The target was a plasmid-derived single-stranded DNA-binding protein from Bacteroidota.

Target sequence: MYNNSGINKVFLLGHIESSPRLHKTAKAENICFTLKTVERIQKNSEPVEHVELHNLIVDKNLADIQNIEIKKNDLLHIVGKIQTKMWVDEENIKRYKTEIVVTQLTPIVNQVVETY

Starting nanobody, numbered sequentially along its chain: EVQLLESGGGEVQPGGSLRLSCAASGFTISDYDMSWYRQAPGKQREWVSTIDPDGETYYAESVKGRFTISRDNAKNTLYLQMSSLRAEDTAVYYCAKFRDSDKITFNLTDSNLYWGQGTLVTVKP

A model of the two together, with the target as the first chain:
């Protein structure tokens, strides 16, 4: 049972779209990348793909991932939570970025091959 | 192919200012976390500041409020404006980015960084 007054959970299954980027701050060392999810729906008797790109942040110290390697095009199952950051950029424009803070990361291709 | 060339170091009095530059080639700096590190004599390299691709900036507590990281993406150049310099800021300063890799593990170390040659900053006691 959670110990907060609300629920903030995200579940994604998708492919790594961008090359993962290493990110270091005073508070954290993270791996950042974009995950692509694709949904196929019918619209006016034509198949249409709806694509979403999700910004993922993974703390390098996340449990159970110390031996996982990731690269572009890997298929991942993701559990995480949504947060939106705001900052003022180099041109003095307020920017917002919605990110998925990853709490579980499971490569699908690598784990299936390794379990047989 | 990847080159990082720091410049702008020198000798200053306590309370003085310097601006460091890092000319980059072989990659586009706005696509990466770009960082400054420093190494004082007899000590390990330490992280100083980072600017990420989104332009958000981060600072070590020891330099916050005194140092400003910036970049000129058109010139592919990273900067560190240092002010209110102290004796403990004496170090060789390095521009750094993480090495490109086809695969990335969750074990990040300084060995994953590409370093410039460094520029010496000396704050006279």
């Amino acid at each position: 049972m959670y110990n907060n007054s609300g629920i903030n959970k995200v579940f994604l299954l998708g492919h790594i779209e961008s090359s993962p980027r290493l990110h270091k701050t005073a508070k954290a060392e993270n791996i950042c990348f974009t995950l692509k999810t694709v949904e196929r729906i019918q619209k006016n008797s034509e198949p249409v793909e709806h694509v979403e790109l999700h910004n993922l942040i993974v703390d390098k110290n996340l449990a159970d991932i110390q031996n996982i390697e990731i690269k572009k095009n890997d298929l991942l199952h993701i559990v995480g939570k949504i947060q939106t950051k705001m900052w003022v950029d180099e041109e003095n424009i307020k920017r917002y970025k919605t990110e998925i803070v990853v709490t579980q990361l499971t490569p699908i291709v690598n784990q299936v091959v390794e379990t047989y | 192919e990847v080159q990082l060339l720091e410049s702008g170091g020198g000798e200053v009095q306590p309370g003085g200012s310097l601006r460091l530059s890092c000319a980059a080639s072989g990659f586009t700096i706005s696509d990466y976390d770009m960082s400054w590190y420093r190494q004082a004599p007899g000590k390990q390299r330490e992280w100083v500041s980072t600017i990420d691709p989104d332009g958000e900036t981060y600072y070590a507590e020891s330099v916050k409020g005194r140092f400003t990281i910036s970049r000129d993406n058109a010139k592919n150049t990273l900067y560190l404006q240092m002010s209110s310099l102290r004796a403990e800021d004496t170090a060789v300063y390095y521009c750094a980015k993480f090495r490109d890799s086809d695969k990335i593990t969750f074990n990040l170390t300084d060995s994953n960084l590409y370093w410039g040659q460094g520029t010496l900053v000396t704050v006279k006691p």

All structures here were predicted, and every verdict on binding was computed from them, not measured.

## Mutant 1: P53Y+K103Y+F106H

We began with P53Y+K103Y+F106H, which was predicted to bind far worse than the starting nanobody, our first reference. Originally, P53 in CDR2 touched target R21, and K103 in CDR3 lay against target E69 and K71. F106 sat in a hydrophobic patch formed by the target's I31, V58, I65, I68, I70 and L105. The mutant could not be placed reliably, so we had no new contacts to read and no single edit to blame.

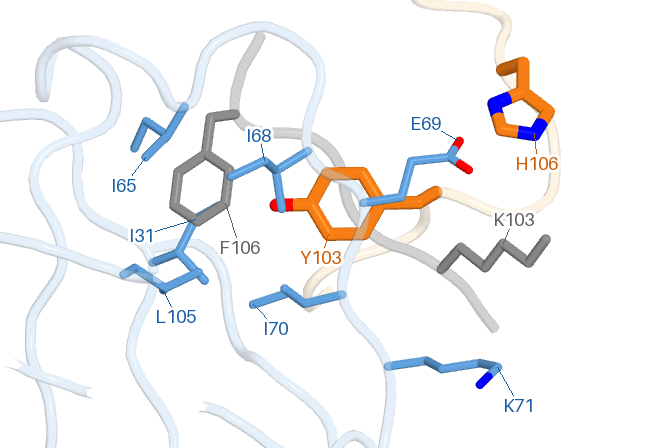
F106H and K103Y laid onto the reference pose near target I31, I65, E69 and K71, with old side chains gray, new ones orange and target residues blue. In every panel, a dashed line is a polar contact in that particular model; the discussion ignores those that don't recur across predictions.

## Mutant 2: P53F

P53F came out behind in the prediction. Phenylalanine still met target R21, but binder D33 stopped packing against target H23, and binder I104 lost target I31. Perhaps replacing a compact, rigid proline with a bulky side chain disturbed the fit beyond CDR2.

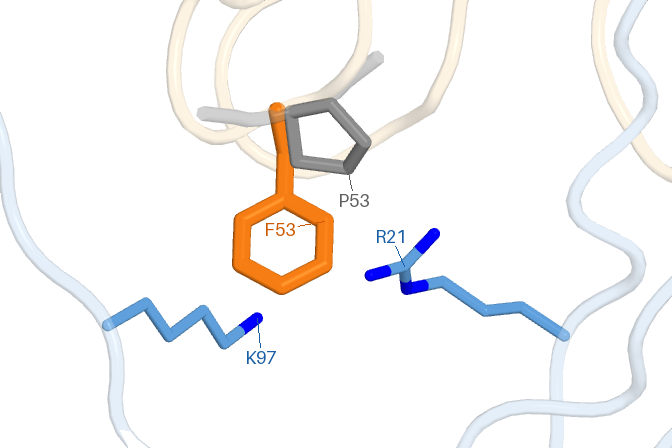
P53F beside target R21 and K97.

## Mutant 3: Y58N

Y58N, also in CDR2, was predicted to be helpful and became the reference. Tyrosine had rested on target H23 and T25, while the smaller asparagine kept only T25. The pose shifted: framework Y37 gained a hydrogen bond to target K24, binder E56 packed against target K85, and binder I104 reached target I16. That new seating apparently outweighed the losses, which included binder D52's salt bridge to target K85.

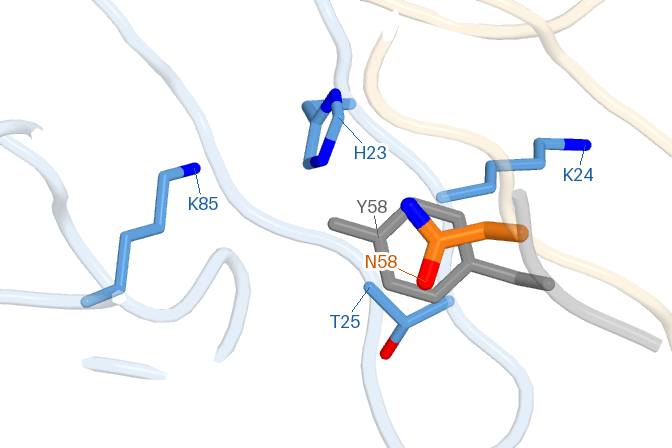
Y58N with target H23, K24, T25 and K85.

## Mutant 4: F106H

Taken alone, F106H was predicted to be harmful. Phenylalanine had nestled among nonpolar target residues, including I31, I65 and I70. Histidine instead leaned on target Q66 and hydrogen-bonded to its backbone. The likely lesson was that a more polar ring, even with a hydrogen bond, could not replace the buried hydrophobic surface.

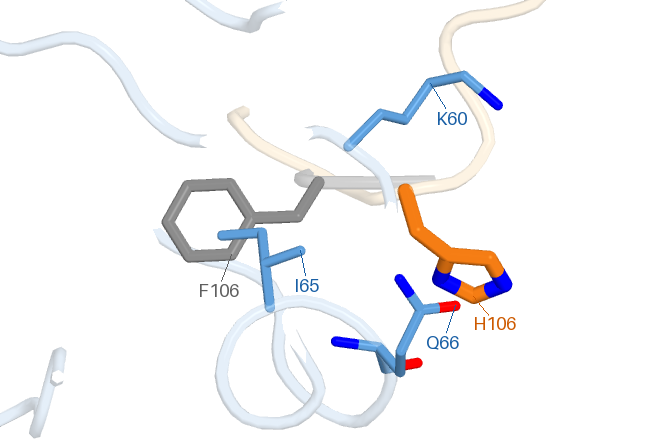
F106H near target K60, I65 and Q66, with the old binder laid onto the new pose.

## Mutant 5: D54E+F98M+K103I

D54E+F98M+K103I came out ahead in the prediction, and all three edits joined Y58N in the reference. In CDR2, the longer E54 kept the contacts with target W87 and the salt bridge to target K97, and now packed against that lysine too. In CDR3, flexible M98 spread across target P20, R21 and L22, where phenylalanine had met only L22. I103 settled against target E69 and K71, whereas the previous reference's lysine merely grazed target S19. Any of these could have contributed.

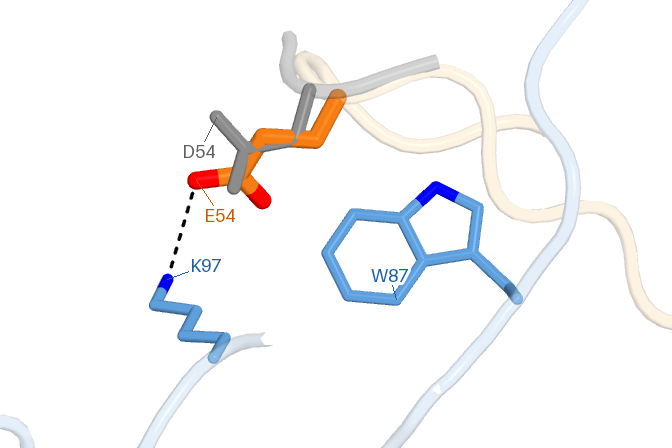
D54E beside target W87 and K97.

## Mutant 6: T57R

T57R was predicted to be harmless but no help, so the reference stood. This CDR2 threonine had no steady partner, and even the long arginine only brushed target V88 and E90. Putting a positive charge near that glutamate did not produce a salt bridge.

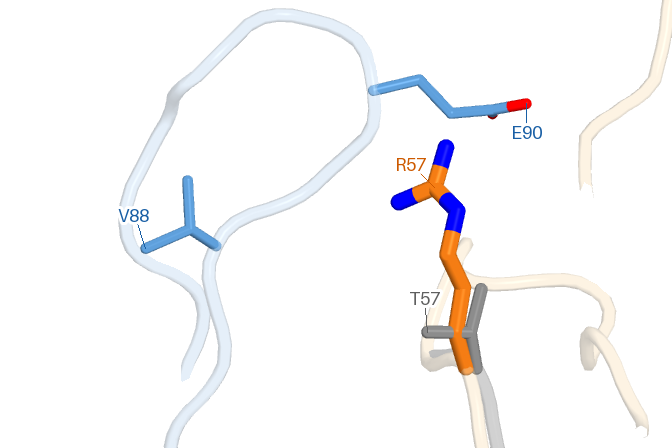
T57R near target V88 and E90.

## Mutant 7: T105K

With T105K, the prediction came out about level, and threonine stayed. Both side chains at this CDR3 position packed against target E69, and lysine added a salt bridge to it. Why no gain? Possibly the ion pair barely repaid the cost of shedding water, or binder D33 and L108 losing target L22 offset it.

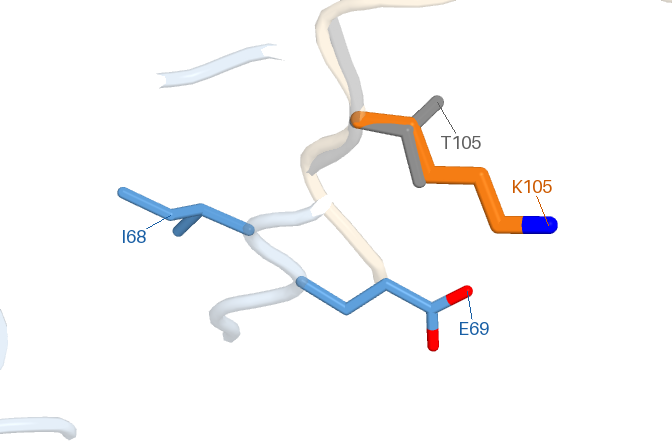
T105K beside target I68 and E69.

## Mutant 8: E56D

E56D left predicted binding essentially unchanged and was not kept. The shorter CDR2 acid no longer packed against target K85, but preserved the salt bridge to it and the contact with target W87. Here, the exact length of the acid seemed to matter little.

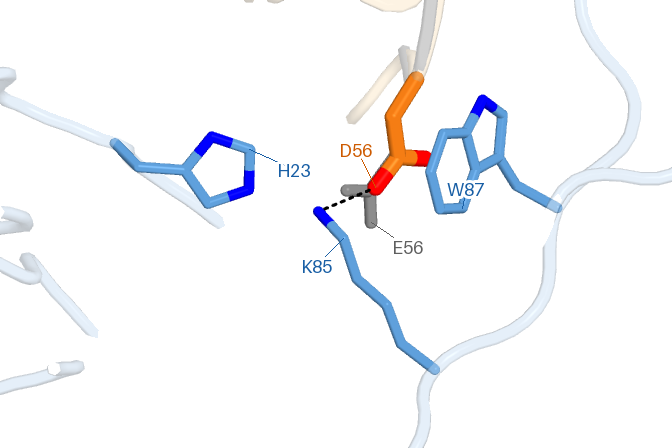
E56D with target H23, K85 and W87.

## Mutant 9: M98E

The M98E mutant was predicted to bind worse than the reference. Methionine had covered target P20, R21 and L22. Glutamate touched only R21, and formed no salt bridge despite the opposite charge. This stretch of the target apparently favored nonpolar packing from position 98.

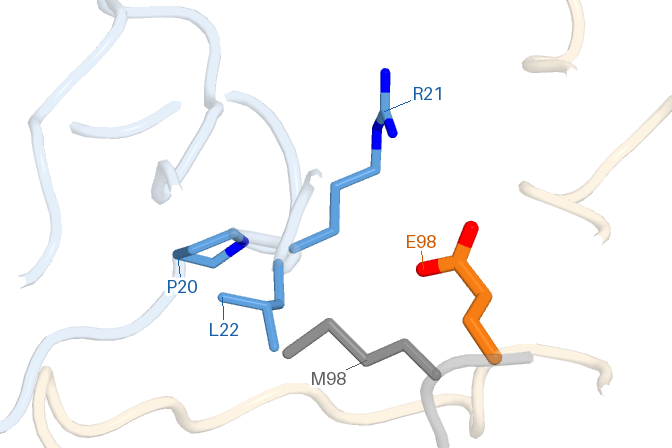
M98E alongside target P20, R21 and L22.

## Mutant 10: D52Q

Back in CDR2, D52Q fell behind in the prediction. Aspartate had packed against target H23, and glutamine did the same while adding a hydrogen bond. The contacts did not explain the decline, although losing a negative charge near target R21 and K85 may have mattered.

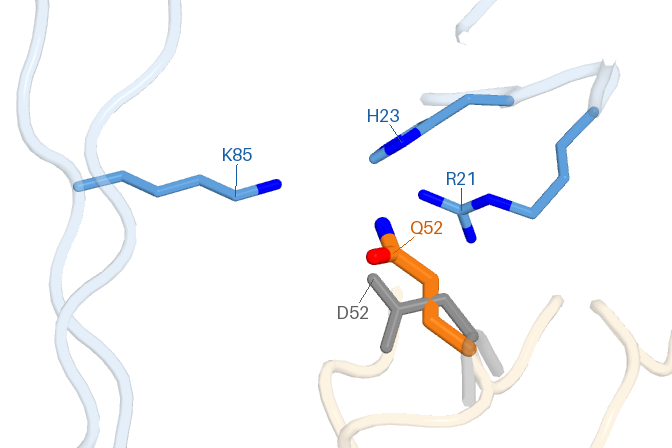
D52Q among target R21, H23 and K85.

## Mutant 11: D33G+G55F+L113I

D33G+G55F+L113I was predicted to be very harmful. In CDR1, D33 had made a salt bridge to target R21, touched L22 and hydrogen-bonded to H23; glycine left just a faint contact with R21. Binder positions 55 and 113 hardly engaged the target before or after. That made D33G the natural suspect, but it was not isolated, and replacing glycine 55 could also have strained CDR2.

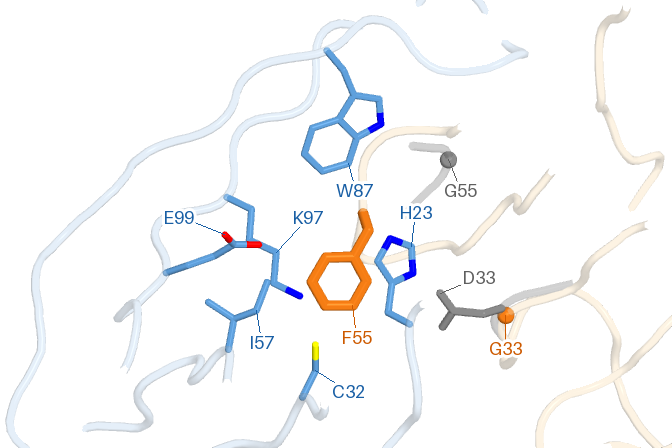
G55F and D33G near target H23, W87 and K97, with the old binder laid onto the new pose.

## Mutant 12: I104W

I104W landed far behind the reference in the prediction. This CDR3 isoleucine had fitted among target I16, P20, F33 and I70, with a backbone-to-backbone hydrogen bond to I70. With tryptophan, no trustworthy pose emerged. The pocket was probably too small for the double ring, however hydrophobic.

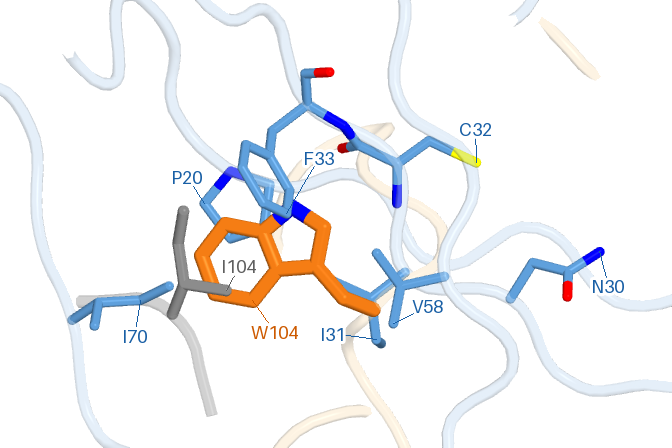
I104W laid onto the reference pose, near target P20, I31, F33 and I70.

## Mutant 13: S101T

S101T was predicted to bind better, and it was carried into the reference. Threonine kept this CDR3 position's backbone hydrogen bond to target S19 and added packing against target P20, plausibly through its extra methyl group. Elsewhere, binder Y37 gained packing against target K24, and binder F106 a backbone hydrogen bond to target Q66.

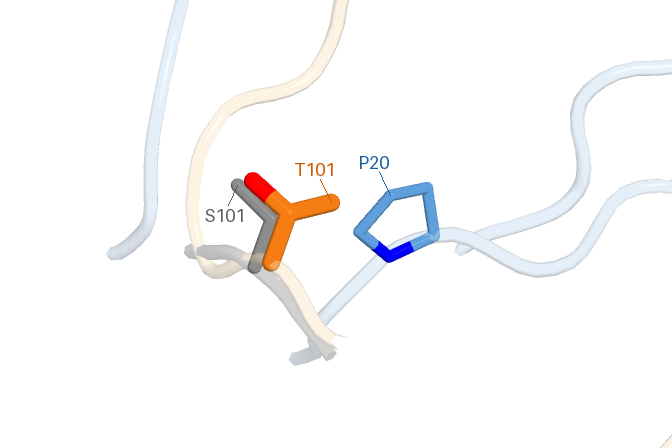
S101T beside target P20.

## Mutant 14: D33S+E54D+L113W

The prediction put D33S+E54D+L113W behind the new reference. S33 traded the salt bridge to target R21 and the hydrogen bond to H23 for a bond to the backbone of target L22. D54 lost the salt bridge to target K97, while W113 in CDR3 gained packing on target L22. Binder D52 took over the pairing with target R21, but the gains apparently fell short, and we could not separate the edits' effects.

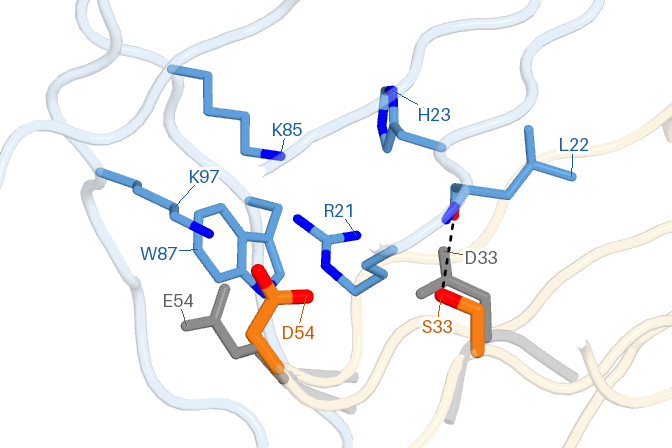
E54D and D33S with target R21, L22, H23, W87 and K97.

## Mutant 15: M98L

M98L was predicted to be harmless, with no gain, and methionine remained. Leucine covered the same target residues, P20, R21 and L22. Set beside the glutamate result, this suggested that a medium-sized nonpolar side chain was what counted, with no need for sulfur.

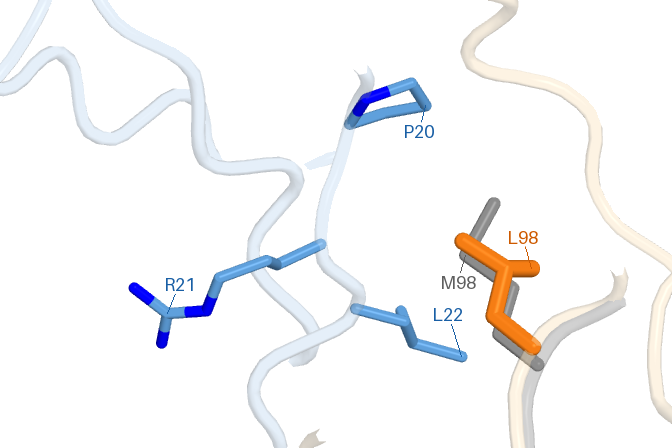
M98L alongside target P20, R21 and L22.

## Mutant 16: T105P

Predicted binding was far worse with T105P. Threonine had lain against target E69; proline met target P20 instead, and binder I103 lost target K71. Proline restricts the backbone, so it may have distorted CDR3 right between the binder's hydrophobic anchors, I104 and F106.

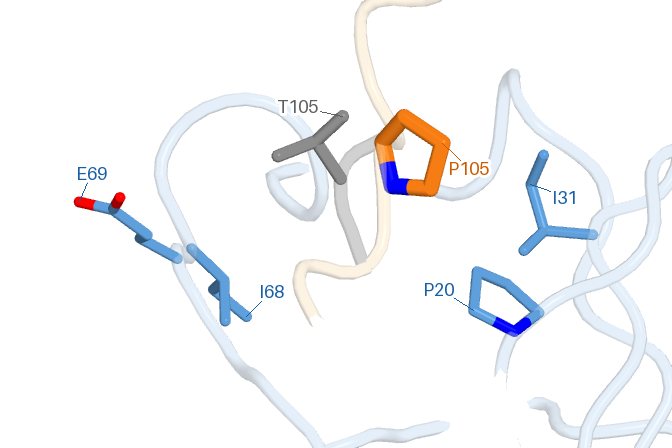
T105P with target P20, I31, I68 and E69.

## Mutant 17: D52H+F106W+N107Q

D52H+F106W+N107Q came out far behind in the prediction. H52 still touched target H23, and Q107, like asparagine, only skimmed target Q66. W106 occupied phenylalanine's hydrophobic patch and hydrogen-bonded to the backbone of target I65 and I68. Elsewhere, however, binder D33 lost its hydrogen bond to target H23, and binder D110, while pairing with target K24, approached the like-charged target E29. Those changes may have contributed, but no one edit could be blamed.

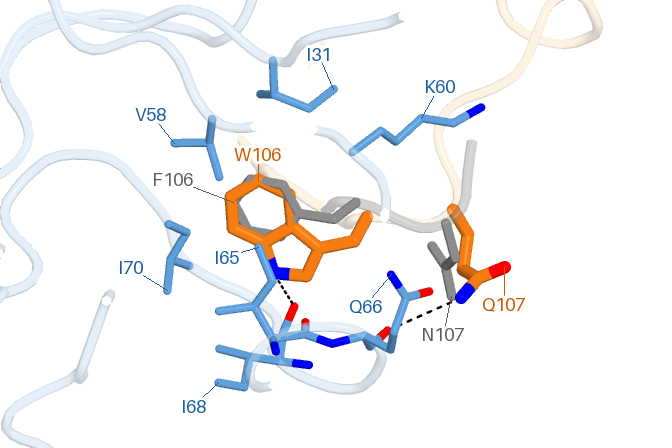
F106W and N107Q near target I31, V58, I65, Q66, I68 and I70.

## The design and the target's preferences

The best design overall was mutant 13, carrying D54E+Y58N+F98M+S101T+K103I. It had a confidently modelled interface and was predicted to bind far better than the start.

Final sequence: EVQLLESGGGEVQPGGSLRLSCAASGFTISDYDMSWYRQAPGKQREWVSTIDPEGETNYAESVKGRFTISRDNAKNTLYLQMSSLRAEDTAVYYCAKMRDTDIITFNLTDSNLYWGQGTLVTVKP

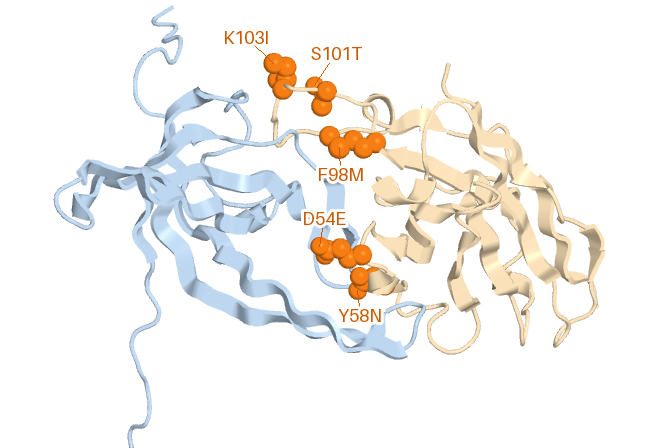
The final complex, with the target pale blue, the binder pale orange and side chains that differ from the start as orange spheres.

So what did the predictions favor? In CDR3, they favored well-fitted hydrophobic side chains: isoleucine at 104 among target I16, P20, F33 and I70, and phenylalanine at 106 on the patch around target I31 and I65. Methionine or leucine suited position 98, and threonine suited 101, both against target P20.

In CDR1 and CDR2, the favored design presented acids: D33 to target R21 and H23, D52 to H23, E54 to K97, and either acid at 56 to K85. Asparagine was preferred to tyrosine at 58, while framework Y37 and W47 met target K24, and framework R71 paired with target E90.

The predictions argued against bulky rings at binder positions 53 and 104, histidine at 106, glutamate at 98, proline at 105, and replacing D52 or, less certainly, D33. Extra positive charge at 57 or 105 bought nothing, and a new hydrogen bond or salt bridge did not by itself mean better predicted binding.